Researcher: The target is an AMP-binding protein from Actinomycetes, possibly just one domain of it, and the starting design is a 63-residue minibinder.

Target: MTRANRASGARARQRGKSLPQLLSVAVESNPGGLALSWDDGVSAPVHWTYAELDERSNRLARLLIARGVGPEDVVAVGIPRSPESVLAMWAVTKTGAAFLPVDPNYPPARVRHMLGDSGAVLGVAVGAAVDRLPGALDWLCLDDDAVRRATDDQPGDPVTFADRVRPLRLQHPAYVVYTSGSTGLPKGVVVT

Starting binder: METYRLEFIDPDGKKIIVEVKVYKIENGYDLEVEPDEDSKIEDAVRYFLLSVARVLAIAEASS

What does the site look like?

Modeller: The binder's first helix lies against a largely nonpolar target surface that includes Leu22, Val86, Met89, Trp90 and Phe99, with Arg81 on a neighbouring loop. Every structure and outcome here is computed, and none is measured.

Researcher: If alanine 44 to tyrosine is the only difference from the starting design, does binding stay the same?

Modeller: No, it is predicted to decrease. Ala44 sits in the helix, just brushing target Ile79, Pro80, Arg81, Ser85 and Met89. With tyrosine, the binder has no reliable placement, which suggests too little room for a ring. The starting design remains the current lead.

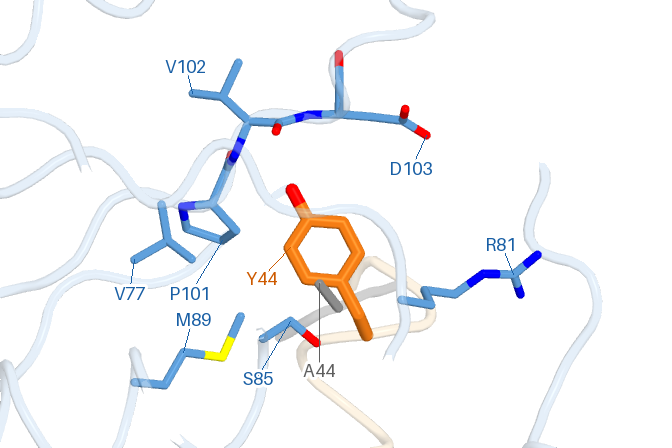
Alanine 44 to tyrosine near target Arg81, Ser85 and Met89, with the old side chain gray, the new one orange and target residues blue. Throughout, dashed lines are the polar contacts of just the one model drawn; the description keeps to bonds found in a majority of the models.

Researcher: How does binding shift, if at all, with threonine 3 to isoleucine plus aspartate 43 to glutamine?

Modeller: Predicted binding hardly shifts, so neither is kept. On the first strand, Thr3 grazes target residues 177 to 179, while isoleucine makes no lasting contact. Loop residue Gln43 still touches target Arg81 but, being neutral, loses aspartate's salt bridge. That charge pair appears dispensable.

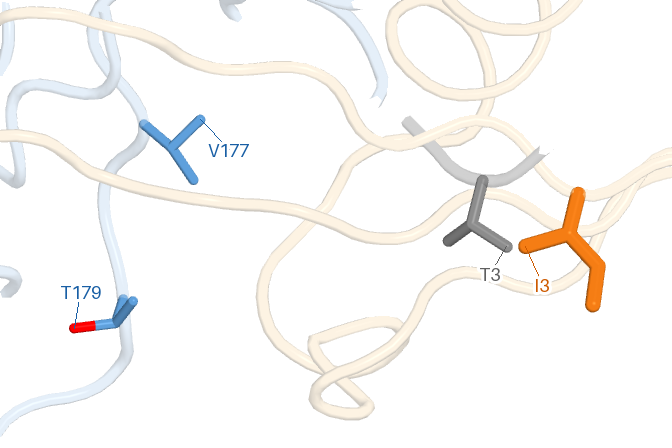
Threonine 3 to isoleucine, with target Val177 and Thr179.

Researcher: Are valine 45 to phenylalanine and tyrosine 47 to tryptophan tolerated together without loss of affinity?

Modeller: Yes, with modelled affinity about unchanged. Both are in the helix. Phe45 adds target Phe99 to valine's contacts with Met89 and Pro101. Trp47 adds target Pro83 but loses tyrosine's hydrogen bond to the Ser37 backbone. Gains and losses may cancel, and the current lead stands.

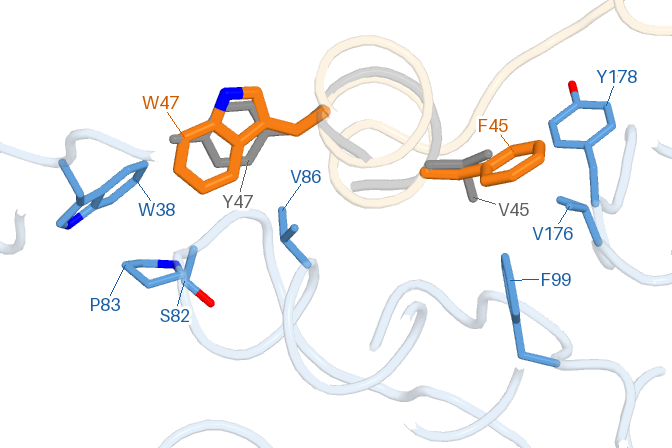
Valine 45 to phenylalanine and tyrosine 47 to tryptophan, with target Trp38, Pro83 and Phe99.

Researcher: Does isoleucine 9 to glutamine give the target a stronger partner?

Modeller: No, a roughly equivalent one in the predictions. The binder moves somewhat, but neither side chain at this strand position holds a target contact, which may be why polarity matters little. Ile9 stays.

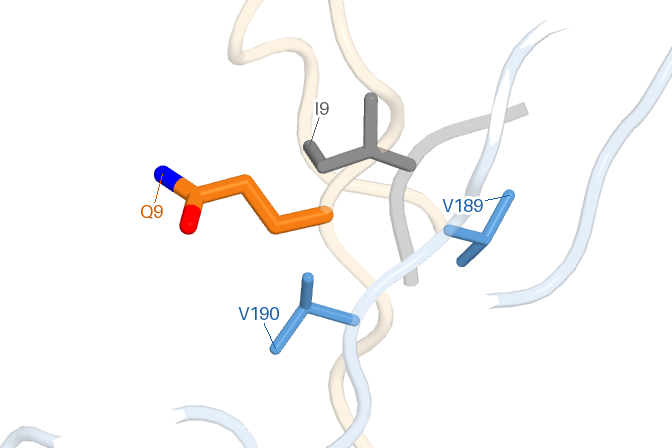
Isoleucine 9 to glutamine near target Val189 and Val190, with the old binder laid onto the new pose.

Researcher: In what direction, if any, do arginine 5 to methionine and phenylalanine 48 to tyrosine move binding?

Modeller: Computed binding stays about where it is. Strand residue 5 loses a faint contact with target Tyr175. In the helix, Tyr48 keeps phenylalanine's contacts with target Met89, Trp90 and Phe99, and its hydroxyl bonds to Thr93. Losses elsewhere, including binder Asp43's salt bridge, may offset that. Neither mutation is retained.

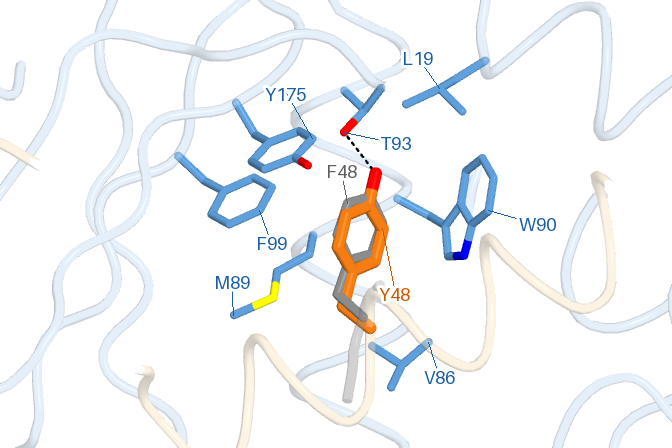
Phenylalanine 48 to tyrosine among target Met89, Trp90, Thr93 and Phe99.

Researcher: Do serine 51 to asparagine and isoleucine 58 to valine make this a better binder?

Modeller: Yes, by prediction, and this variant becomes the current lead. Both are helix positions. Asn51 keeps serine's hydrogen bond to target Trp90, adds one to the Ala35 backbone and touches Val86, plausibly because the longer amide can donate and accept at once. Val58 meets target Ala26 and Tyr50, as isoleucine does. The contacts point toward Asn51, but the pair cannot be separated.

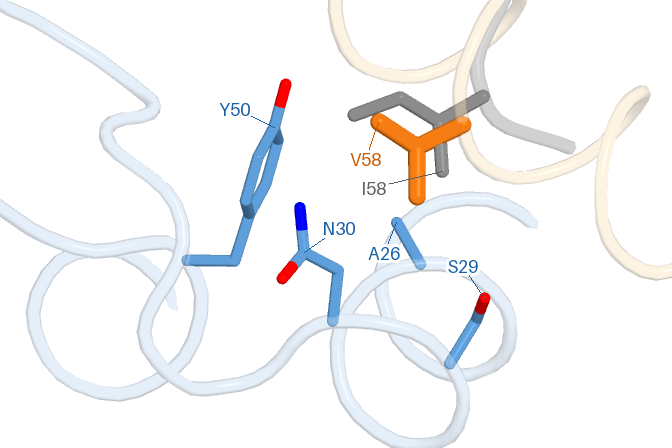
Isoleucine 58 to valine beside target Ala26, Asn30 and Tyr50.

Researcher: With glutamate 42 to aspartate and alanine 44 to proline, does binding match the current lead?

Modeller: No, it is expected to increase, and both carry forward. Loop residue Glu42 contacts target Pro101, Tyr106 and Tyr178 but lies near the negative Asp103. The shorter Asp42 leaves them all and only skims Arg81. Pro44, like alanine, rests against target Arg81, and binder Tyr29 gains a backbone hydrogen bond with target Asn30. Less repulsion or a stiffer start to the helix could explain the gain.

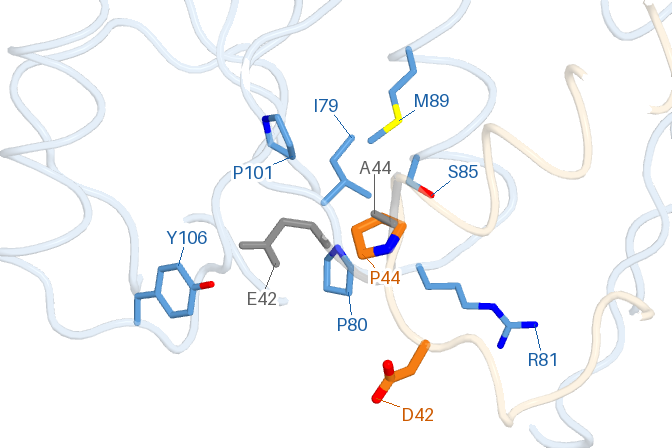
Glutamate 42 to aspartate and alanine 44 to proline, with target Arg81, Pro101 and Tyr106.

Researcher: How does binding respond to proline 44 to alanine with valine 58 to isoleucine?

Modeller: It shifts downward in the predictions, so Pro44 and Val58 stay. The binder adopts a different pose, with Ala44 only brushing target Arg81 and its neighbours. Ile58 keeps target Ala26 and Tyr50 but loses the Asn30 contact that valine makes in the current lead. At least one of these reversals apparently matters.

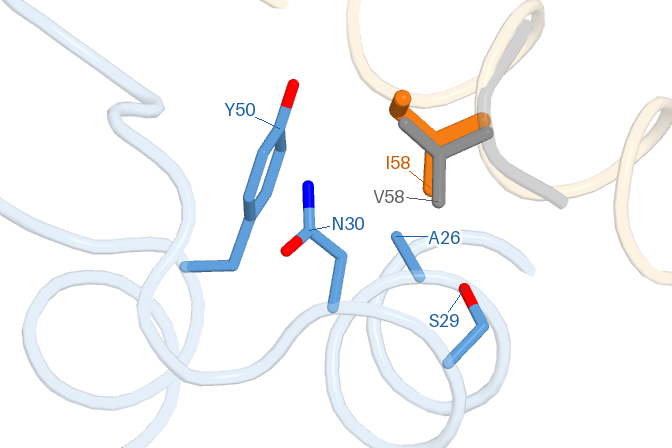
Valine 58 to isoleucine, with target Ala26, Ser29, Asn30 and Tyr50.

Researcher: Is affinity preserved with leucine 56 to valine and valine 58 to tyrosine?

Modeller: No, predicted affinity falls, and both are dropped. On the helix, the shorter Val56 scarcely reaches target Leu22, which leucine lies against. Tyr58 gains a hydrogen bond to target Asn30 but leaves Ala26, while binder Tyr29 loses its hold on Asn30. The new ring may displace an existing interaction.

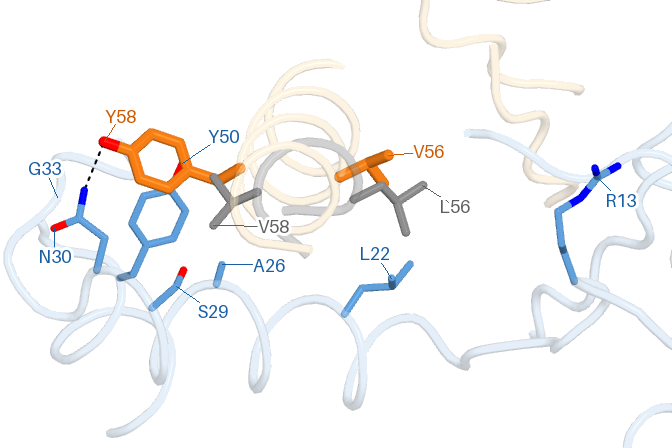
Leucine 56 to valine and valine 58 to tyrosine, with target Leu22, Ala26 and Asn30.

Researcher: Does the target get a stronger partner from valine 52 to leucine plus arginine 54 to leucine?

Modeller: No, a much weaker one as modelled, so the current lead stands. Within the helix, Leu52 keeps target Trp90 and adds Leu19. Leu54 trades arginine's hydrogen bonds to target Leu34, Ala35 and Tyr50 for nonpolar contact with the last two. Binder Phe48 loses target Val86 as the pose adjusts. The leucines may crowd the interface, though either could be responsible.

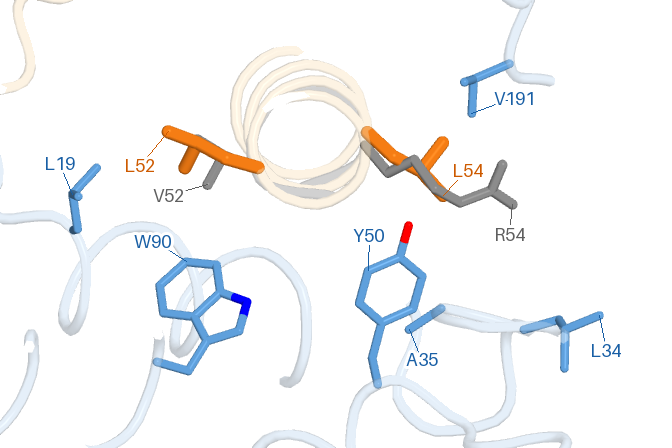
Valine 52 to leucine and arginine 54 to leucine, with target Leu19, Ala35, Tyr50 and Trp90.

Researcher: Which way, if any, does binding move with leucine 56 to aspartate and valine 58 to tyrosine?

Modeller: Downward, by prediction, and neither is kept. Asp56 still touches target Leu22, but puts a charge against a nonpolar side chain. Tyr58 keeps valine's contacts and hydrogen-bonds to target Asn30, while binder Tyr29 again loses that residue. Tyr58 is a plausible cause in both variants, but position 56 changes each time too.

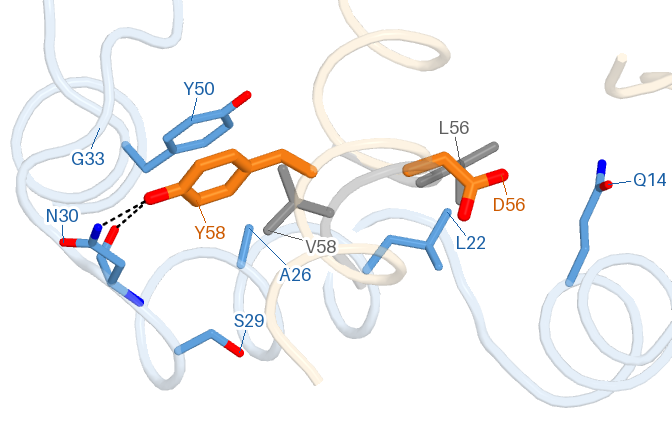
Leucine 56 to aspartate and valine 58 to tyrosine, with target Leu22, Asn30 and Tyr50.

Researcher: Is the binder any better with leucine 6 to phenylalanine and aspartate 43 to serine?

Modeller: Yes, predicted binding improves, making this the current lead. The mutated residues' own contacts don't explain it: strand position 6 has no persistent contact either way, and Ser43 grazes target Arg81 as aspartate does. Elsewhere, binder Ile9 gains a backbone hydrogen bond with target Tyr175, and Pro44 reaches target Pro80.

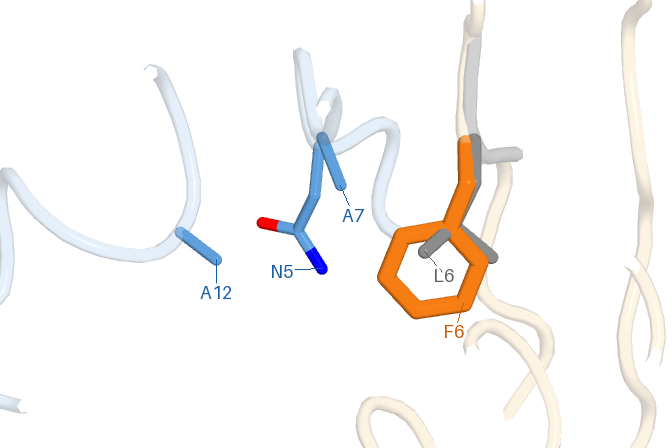
Leucine 6 to phenylalanine, with target Asn5, Ala7 and Ala12.

Researcher: If phenylalanine 6 to tryptophan and phenylalanine 48 to leucine are the only changes, is binding the same?

Modeller: No, computed binding decreases, so both phenylalanines stay. Trp6 also lacks a lasting contact. Leu48 meets the same target residues, Val86, Met89, Trp90 and Phe99, but binder Val52 loses target Trp90. An aromatic ring may fill this patch better, consistent with the tolerated Tyr48, although Trp6 could contribute.

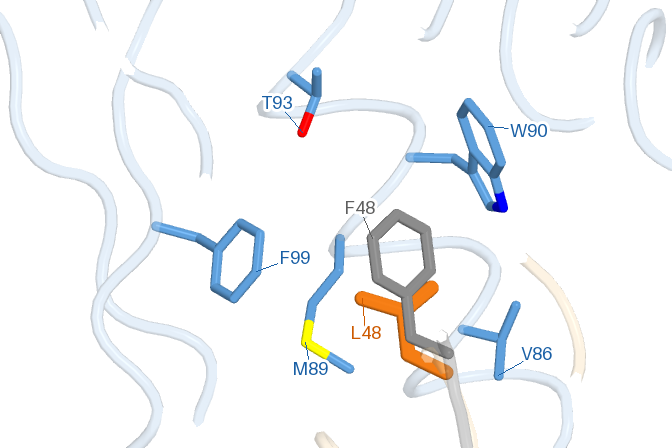
Phenylalanine 48 to leucine among target Val86, Met89, Trp90 and Phe99.

Researcher: What shift, if any, comes with arginine 54 to alanine?

Modeller: An upward one in the predictions, and the variant becomes the current lead. Arg54 hydrogen-bonds to the target's Leu34 backbone and to Tyr50, whereas alanine only brushes Tyr50. Yet binder Val45 gains target Met89, and Val55 gains target Leu22. Removing bulk may let the helix settle better, which also fits the poor showing of the variant with Leu54.

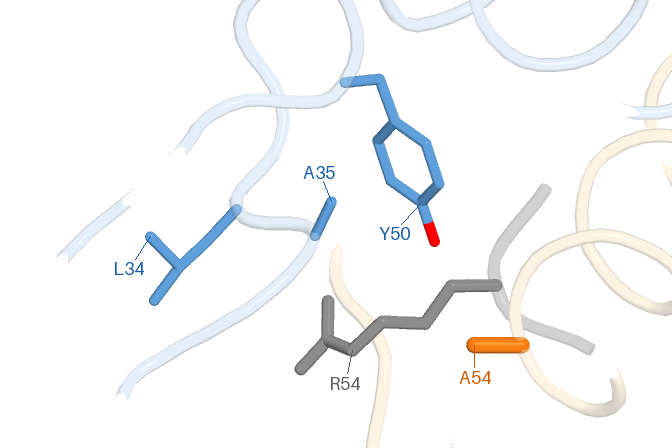
Arginine 54 to alanine beside target Leu34, Ala35 and Tyr50.

Researcher: Are phenylalanine 6 to histidine and proline 44 to aspartate tolerated?

Modeller: No, predicted affinity drops sharply, and neither carries forward. In the current lead, Phe6 lies against target Thr179, and Pro44 against Pro80 and Arg81. The variant has no dependable pose, so its contacts cannot be read. Both mutations make nonpolar contact residues polar, which may be costly even with the positive Arg81 nearby.

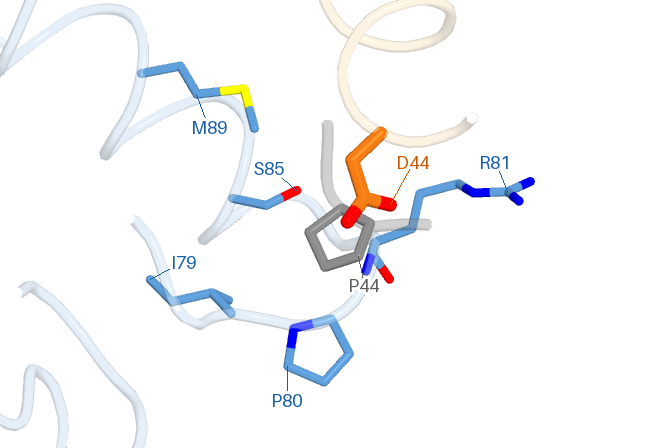
Proline 44 to aspartate near target Pro80, Arg81 and Met89.

Researcher: Do glutamate 7 to methionine and valine 58 to phenylalanine give the target a stronger partner?

Modeller: No, a far weaker one is predicted, and both are discarded. Strand residue Met7 loses glutamate's contact with target Tyr178. Phe58 adds target Asn30 to Ala26 and Tyr50, but binder Ala59 comes off target Val25. The ring may prop the helix away, though the strand mutation could matter as much.

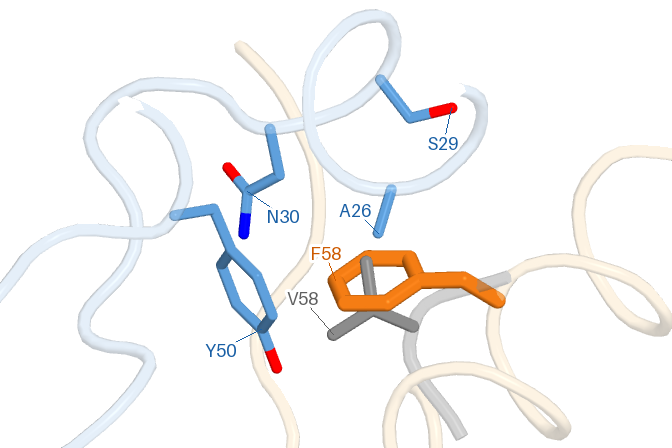
Valine 58 to phenylalanine, with target Ala26, Asn30 and Tyr50.

Researcher: Which design is best overall?

Modeller: The one carrying Phe6, Asp42, Ser43, Pro44, Asn51, Ala54 and Val58. Its predicted binding is far better than the starting design's, and its interface is modelled with confidence.

Final binder: METYRFEFIDPDGKKIIVEVKVYKIENGYDLEVEPDEDSKIDSPVRYFLLNVAAVLAVAEASS

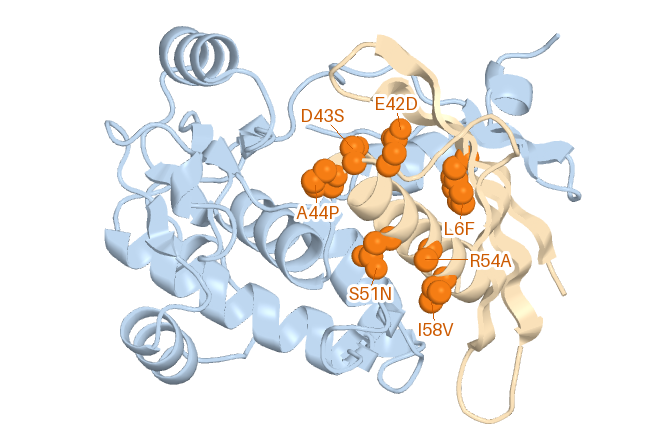
The whole final complex, with the target pale blue, the binder pale orange and side chains that differ from the start as orange spheres.

Researcher: What does this target want from a binder?

Modeller: The predictions favor a closely fitting, mostly nonpolar helix. Aromatic residues suit binder position 47, against target Trp38 and Arg81, and position 48, against Met89, Trp90 and Phe99. Binder Asn51 supplies hydrogen bonds to target Ala35 and Trp90, while Val45, Val52, Val55, Leu56 and Ala59 extend the nonpolar face. Compact side chains are favored at three binder positions: proline at 44, alanine at 54 and valine at 58. At the edges, binder residues 6 to 8 lie along target residues 177 to 179, and binder Tyr29 meets target Asn30.

The predictions argue against tyrosine at binder position 44. Less certainly, because the mutations come in pairs, they disfavor aspartate at 44, rings at 58, leucine at 48, leucines at 52 and 54 together, and replacing Leu56 with valine or aspartate. They do not require a salt bridge to target Arg81, and extra hydrogen bonds seem to count for less than a well-seated helix.